A phenylalanine at the very end of the target chain gave this site its landmark: an aromatic ring among other aromatics, with charged side chains on either side. The target was a DUF1904 domain-containing protein from Clostridium, and the binder was a helical minibinder of 88 residues. Every structure and every effect on binding that I describe was computed, not measured.

The target had this sequence: MPQIKIRGLKESEVCKISKDMVDELQTLLKCPREYFTIELIPTTLIKDGEVVAPYAFVEIGWFDRGQQTQDMVAGIVTKHVLETGHESVDIMFTAFKESSYYENGMHF

The binder began as: GYGLEQYDPLALHFILVTMIHELQRRNPGDPEKQAAAERLMAELQAARESAPDDAEEKRLALEVLAEIERQFPPEDVEAAVERGLQPP

Here is the predicted structure of the unmutated complex.
């Protein structure tokens, strides 16, 4: 259930990379394709009273699969984001607790 | 089968949890089916918590799937699989 939240990219950029990125992630993680969600989060970045250019930032919520797998996921996402022409990307992982994740009123 | 053996143990676990929840939801007034679902959930959770490696966890999870197929009507199992392959 990788939930991918993207900030600092255009909708067209996210649409362009989404299929190939999820293909690679699915091959690595071997979960149903429908388990991947991608959200584009519209963001206005403020610094010292000024609106500034956003930077590429990706938050990945998931059930943890160890550091090696996490590093590989970060590498795949970084590659696809940089291919859009962005000069850098930050990625943050948030691990879900099964007992804190509910579907239709029942936790995992 | 439903091709669920292609998935890694973590994904297979969540597919099966969702399947068991769907089977419970579809049989609200059936205490025998509720008890079967609760037992299968306990077996599935035990496999995740106690299996010595991924291969054994997956083997035990696939045994839970086989037991689901034996204890529930095929149309309910098919609907549960479809639900388990969809996002939560």
């Amino acid at each position: 259930m990788p939930q991918i939240k993207i900030r600092g990219l255009k909708e067209s950029e996210v649409c362009k990379i989404s299929k190939d990125m999820v293909d690679e992630l699915q091959t690595l993680l071997k979960c149903p394709r429908e388990y991947f969600t991608i959200e584009l989060i519209p963001t206005t970045l403020i610094k010292d009273g000024e609106v500034v250019a956003p930077y590429a930032f990706v938050e990945i919520g998931w059930f943890d699969r160890g550091q090696q797998t996490q590093d590989m996921v970060a590498g795949i996402v970084t590659k696809h984001v940089l291919e859009t022409g962005h000069e850098s990307v930050d990625i943050m992982f948030t691990a879900f607790k099964e007992s804190s994740y509910y579907e239709n009123g029942m936790h995992f | 089968g439903y091709g669920l053996e292609q998935y890694d143990p973590l994904a297979l676990h969540f597919i099966l949890v969702t399947m068991i929840h769907e089977l419970q939801r579809r049989n609200p007034g059936d205490p025998e089916k509720q008890a079967a679902a609760e037992r299968l959930m306990a077996e599935l959770q035990a496999a995740r918590e106690s299996a010595p490696d991924d291969a054994e966890e997956k083997r035990l999870a696939l045994e839970v799937l086989a037991e689901i197929e034996r204890q529930f009507p095929p149309e309910d199992v098919e609907a549960a699989v479809e639900r388990g392959l969809q996002p939560p």

In the starting model, the binder's first helix laid Leu10, Phe14 and Val17 against a surface that included target Phe63 and Phe108. Just before that helix, binder Tyr7 rested on target Cys31 and Pro32, and binder Asp8 paired with target Arg65. A script chose the replacements, making each candidate from the best design so far, which I call the incumbent.

We began with Y7E/A11Y, and the predicted verdict was detrimental. Binder Tyr7 had rested on target Cys31 and Pro32, and binder Ala11 on Cys31, but this candidate could not be placed reliably. Losing a ring at one position or crowding one into the other may have disturbed the fit. The starting design stayed.

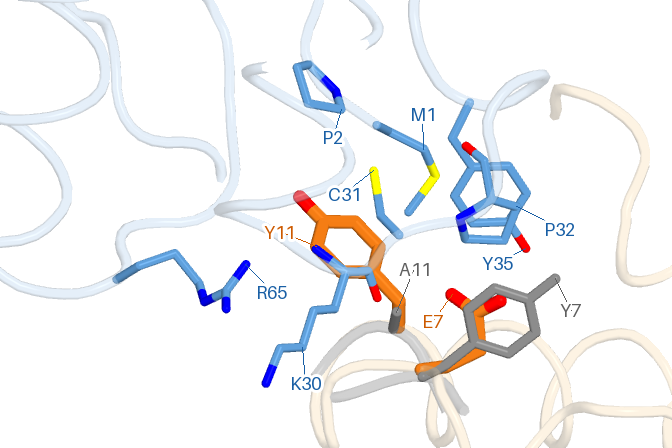
Binder replacements Y7E/A11Y, with old side chains in gray, new ones in orange and target residues, including Cys31, Pro32 and Tyr35, in blue. Only one of the repeated predictions is pictured each time, with dashes for its possible hydrogen bonds; only those that persist from model to model count as bonds in the text.

For I15H, predicted binding weakened relative to the incumbent, which I kept. Binder Ile15 had leaned on target Pro32, and with histidine there was no trustworthy arrangement to inspect. A polar ring plausibly suited that nonpolar spot poorly.

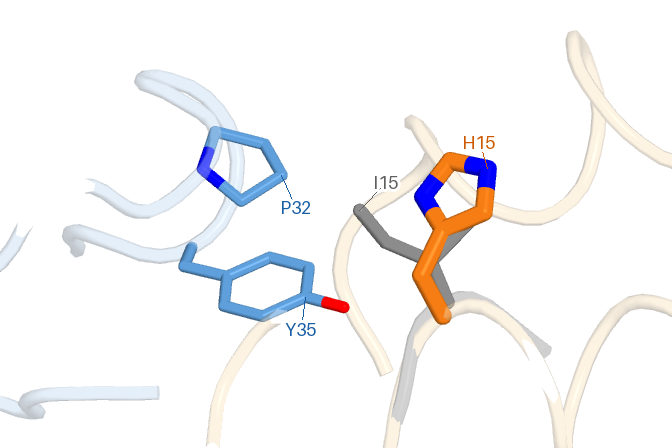
Binder replacement I15H beside target Pro32 and Tyr35.

Between the incumbent and T18R, the better predicted binder was the candidate, so it took over. Binder Thr18 had hydrogen-bonded to target Glu103. Arginine made a salt bridge there, hydrogen-bonded to target Tyr35 and lay against both Tyr35 and Phe108. Its reach and charge apparently outweighed the contacts lost by binder Val17 and Pro88.

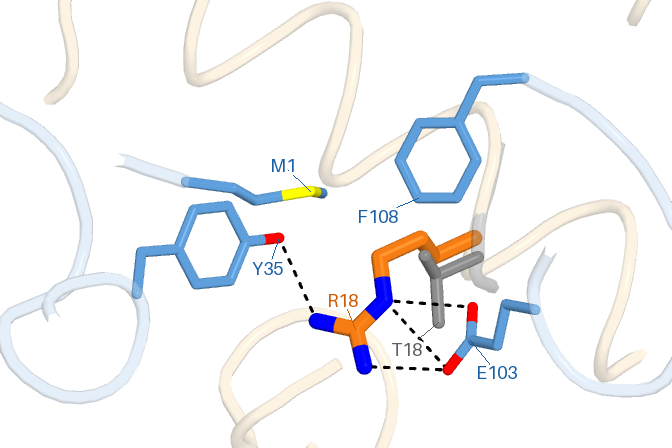
Binder replacement T18R with target Met1, Tyr35, Glu103 and Phe108.

Next came P9H/H13R, with a computed verdict of beneficial, and both replacements were carried forward. Binder position 9 had no lasting contact either way, and Arg13 only grazed target Glu98 and Phe108. Nearby, binder Phe14 traded target Glu98 for Tyr35 and Tyr101. A positive charge near Glu98 may have helped, although neither replacement was tested alone.

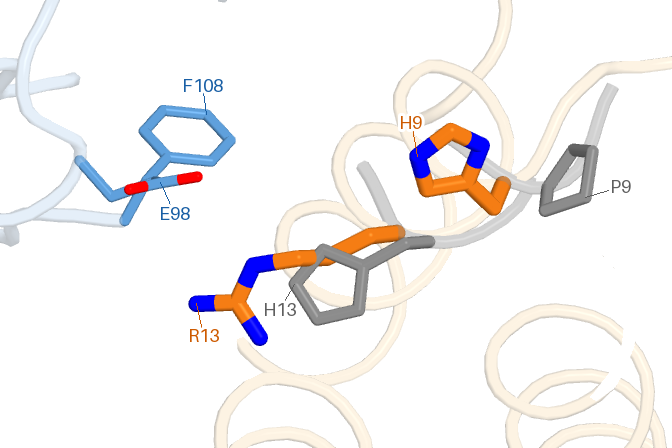
Binder replacements P9H/H13R, with target Glu98 and Phe108.

With E32A, predicted binding was essentially unchanged, and the incumbent stayed. This position in the binder's second helix had no persistent contact with the target as either glutamate or alanine.

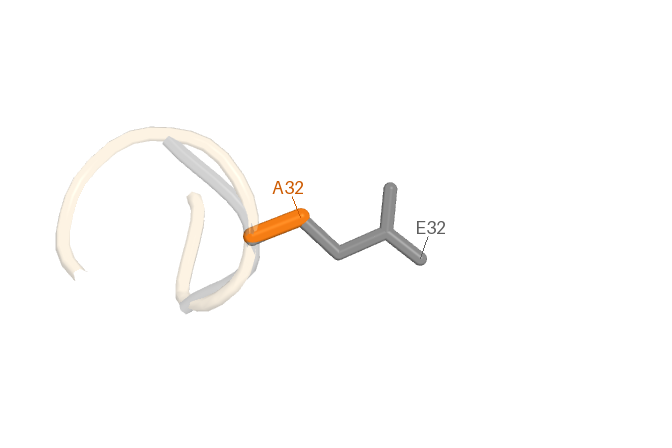
Binder replacement E32A, with no target residue close enough to draw.

Of the incumbent and I15V, neither was the clearly better predicted binder. Binder Ile15 by now touched target Pro32 and Tyr35, whereas the shorter valine kept only Tyr35. That suggested the proline contact was worth little here. Isoleucine remained.

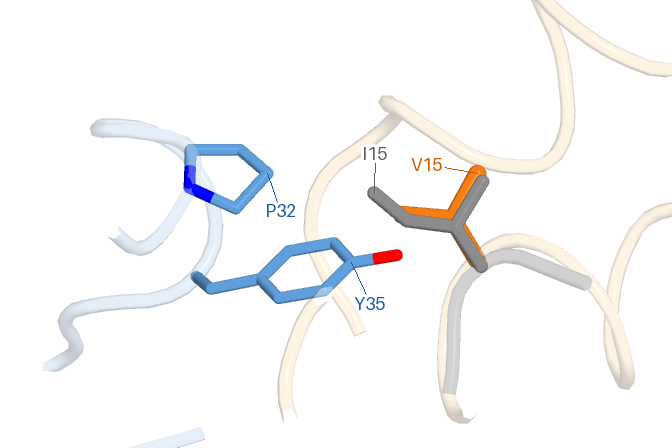
Binder replacement I15V beside target Pro32 and Tyr35.

The prediction for L10V/I17V's counterpart in sequence order, written L10V/V17I, was beneficial, making this candidate the incumbent. Both first-helix positions kept their partners: target Phe63 and Arg65 for binder Val10, and target Phe108 for binder Ile17. Meanwhile binder Arg13 gained a salt bridge to target Glu98, and binder His21 reached Phe108. Trimming one side chain while enlarging the other may have seated the helix better.

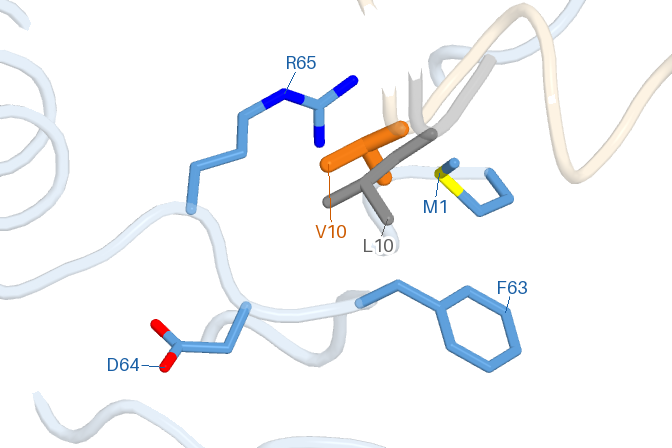
Binder replacement L10V with target Met1, Phe63, Asp64 and Arg65.

For I68L, the computed binding call was about level with the incumbent, which carried on. Neither isomer engaged the target steadily from this position in the binder's third helix.

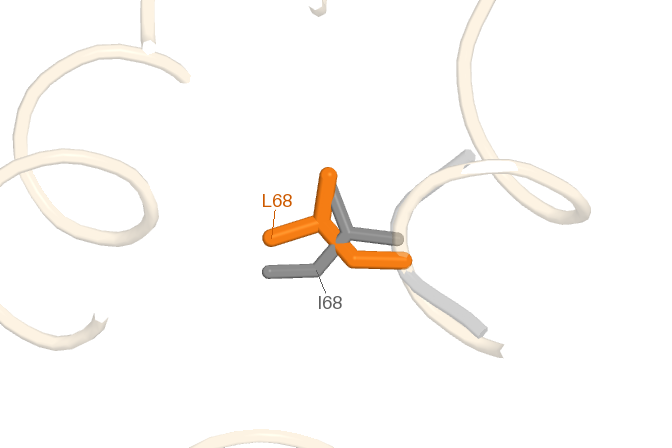
Binder replacement I68L, with no target residue near enough to show.

Between the incumbent and A79E, the prediction favored neither. Position 79, in the binder's fourth helix, found no stable partner before or after. Binder Asp8 picked up some packing against target Lys30, to no evident benefit, and alanine stayed.

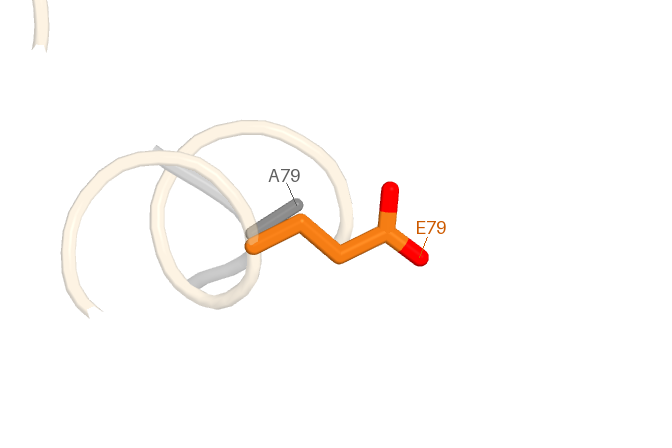
Binder replacement A79E, with no target residue within drawing range.

Then came R13H/H21L, and the predicted verdict was severely detrimental. Binder position 13 went from a salt bridge with target Glu98 to a hydrogen bond, while Leu21 still covered target Met106 and Phe108. Along the same helix, binder Val10 lost target Phe63, and binder Phe14 lost target Met1 and Tyr35. I suspected the missing charge, though losing the polar histidine at 21 could also have mattered. Both replacements were dropped.

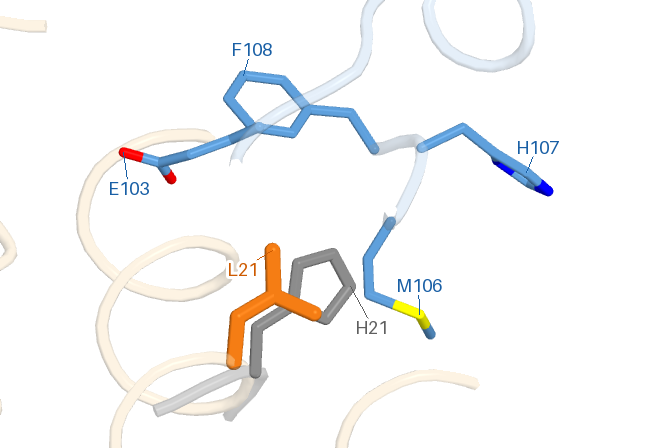
Binder replacement H21L with target Glu103, Met106, His107 and Phe108.

With I17V/Q86H, modelled binding weakened, so the incumbent held. Binder Val17 still met target Phe108, but binder His21 no longer did. In the binder's tail, His86 hydrogen-bonded to and pressed against target Glu34, which glutamine had only brushed. That gain may have been too little to offset looser packing around Phe108.

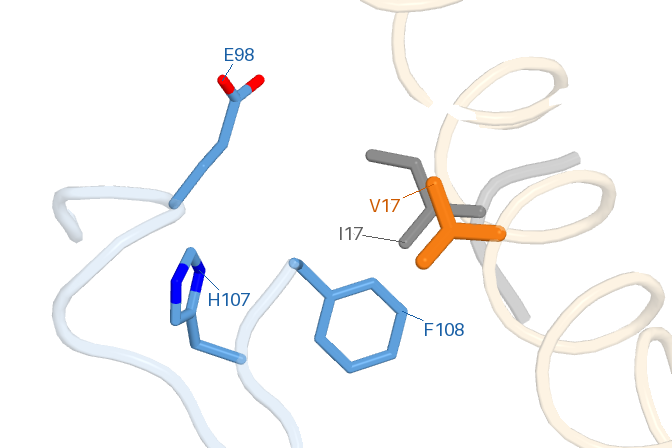
Binder replacement I17V near target Glu98, His107 and Phe108.

Of the incumbent and Q6L/V10A, the better predicted binder was the incumbent. Binder loop position 6 merely skimmed target Lys30 in either form. Binder Ala10 kept target Arg65 but lost Phe63, suggesting that a lone methyl group was too short to reach the ring.

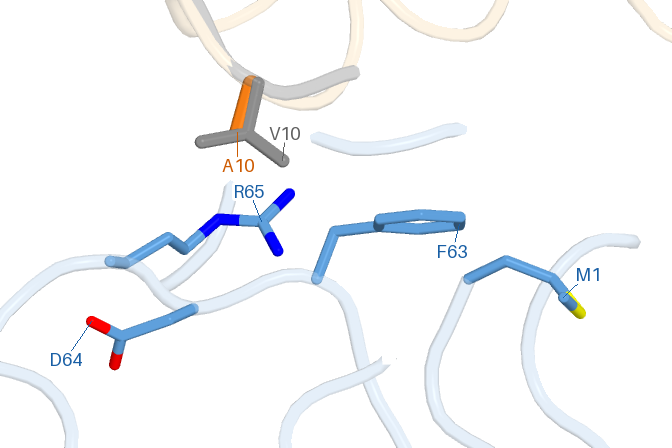
Binder replacement V10A with target Met1, Phe63, Asp64 and Arg65.

For R83M, the computed verdict was inconsequential. Methionine gave up the salt bridge from the binder's fourth helix to target Glu103 and made no lasting contact in its place. Perhaps the bridge was dispensable because binder Arg18 already paired with that glutamate. The incumbent kept its arginine.

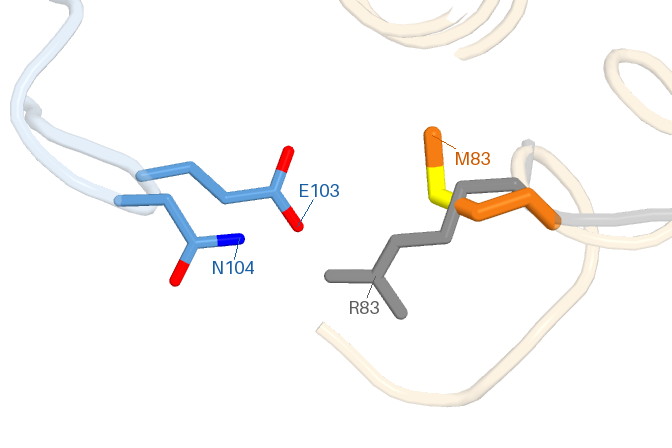
Binder replacement R83M near target Glu103 and Asn104.

With F14L/R83H, predicted binding was roughly unchanged, and neither replacement was adopted. Binder Leu14 held on to target Tyr35, Phe63 and Phe108, but missed Met1 and Tyr101, which phenylalanine had reached. Binder His83 offered target Glu103 a hydrogen bond instead of a salt bridge. A smaller hydrophobic residue seemed adequate among those rings, at least in this pairing.

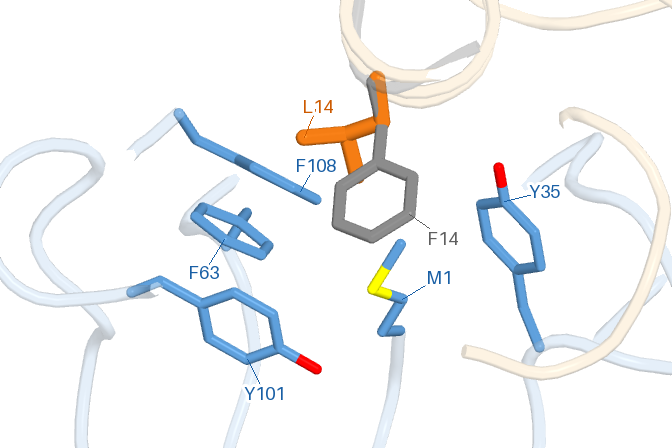
Binder replacement F14L among target Met1, Tyr35, Phe63, Tyr101 and Phe108.

Between the incumbent and Y7L/D8E, the prediction preferred the incumbent. The binder loop kept its partners: Leu7 lay on target Cys31 and Pro32, and Glu8 retained the backbone hydrogen bond to target Lys30 and the salt bridge to Arg65. However, binder Val10 lost target Phe63, and binder Ile15 lost target Pro32 and Tyr35. The altered loop may have displaced the adjoining helix.

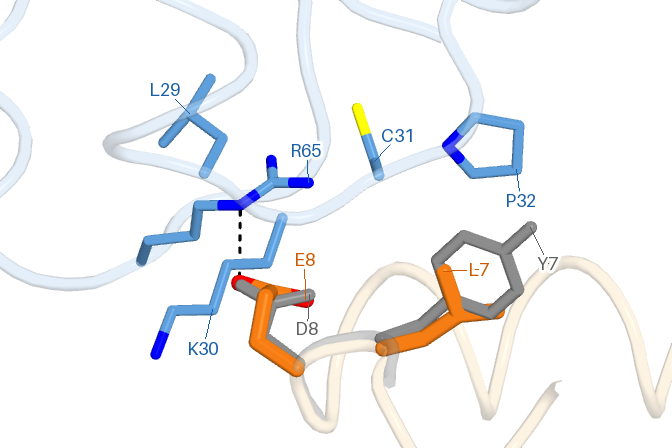
Binder replacements Y7L/D8E with target Leu29, Lys30, Cys31, Pro32 and Arg65.

For I15A/Q45R, the predicted verdict was beneficial, and this candidate became the incumbent. Binder Ala15 gave up isoleucine's packing and only grazed target Tyr35, while position 45, in the second helix, went from brushing target Glu98 to brushing Phe108. The gains lay elsewhere: binder Asp8 met target Leu29, binder Ala11 met Tyr35, and binder His21 hydrogen-bonded to target Glu103. Less bulk at 15 may have let the helix settle, but I could not separate that from the added charge.

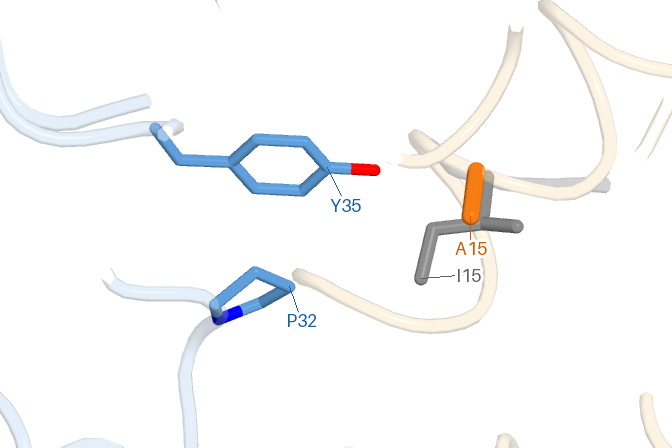
Binder replacement I15A beside target Pro32 and Tyr35.

With I17F/L85I, computed binding weakened, and the incumbent remained. Binder Phe17 touched target Glu98 as well as Phe108, and Ile85, in the fourth helix, firmed up a glancing contact with target Pro32. Binder Met41 and Arg45 also engaged Phe108. These added contacts did not explain the decline.

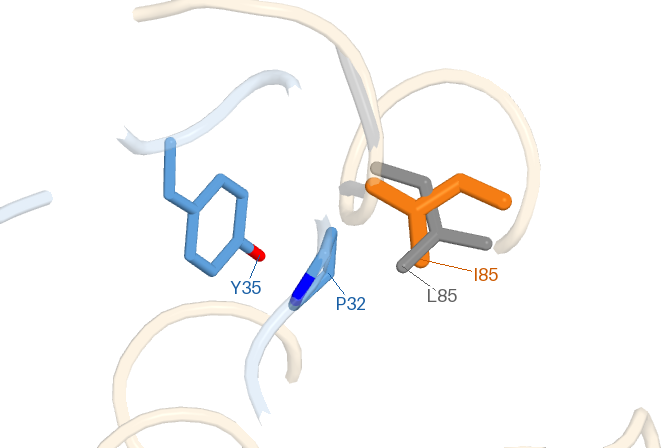
Binder replacement L85I near target Pro32 and Tyr35.

Of the incumbent and D8L/R83G, the better predicted binder was the incumbent, by a wide margin. Binder Leu8 kept the backbone hydrogen bond to target Lys30 but lost the salt bridge to Arg65, and binder Gly83 lost the one to target Glu103. Binder Val10 and Ala11 also came away from target Phe63 and Tyr35, respectively. Since methionine had been tolerated at 83, I suspected the loss of Asp8, although glycine could also have destabilized the fourth helix.

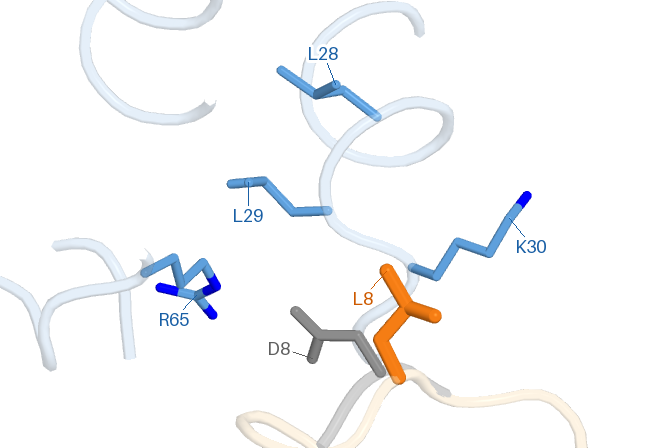
Binder replacement D8L with target Leu28, Leu29, Lys30 and Arg65.

The best design overall therefore carried T18R, P9H/H13R, L10V/V17I and I15A/Q45R. It was predicted to bind far better than the start, with a confidently modelled interface.

Its sequence was: GYGLEQYDHVALRFALIRMIHELQRRNPGDPEKQAAAERLMAELRAARESAPDDAEEKRLALEVLAEIERQFPPEDVEAAVERGLQPP

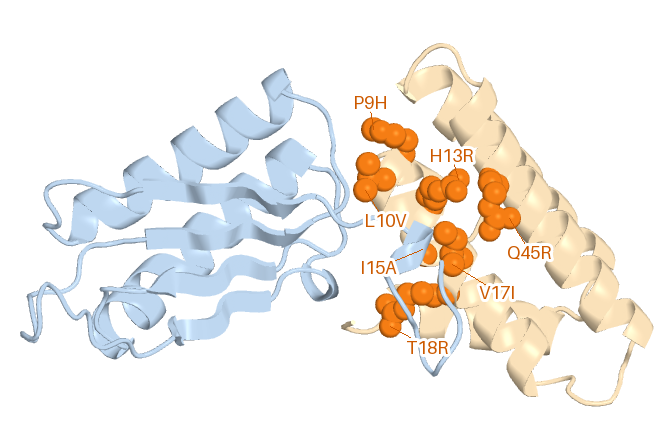
The whole final complex, with the target in pale blue, the binder in pale orange and side chains that differ from the start as orange spheres.

So what did this target want? The predictions favored a helix with a closely fitted hydrophobic face against target Tyr35, Phe63 and Phe108. On the binder, that meant valine at 10, phenylalanine or perhaps leucine at 14, isoleucine at 17, and small alanines at 11 and 15. Around that face they favored complementary polar groups: binder Asp8 for target Arg65, binder Arg13 for target Glu98, and binder Arg18 and His21 for target Glu103, with binder Tyr7 covering target Cys31 and Pro32. Among the gains, only Arg18 was isolated, so the other preferences rested largely on paired replacements.

The predictions disfavored histidine at binder position 15, along with candidates that put a large ring at 11 or 17, shrank 10 to alanine or 17 to valine, reshaped the loop at 7 and 8, or removed the charge at 8 or 13. They were largely indifferent to the salt bridge from 83 and to the changes tried away from the interface. Above all, they favored side chains sized to seat the first helix, with opposite charges paired along its edges.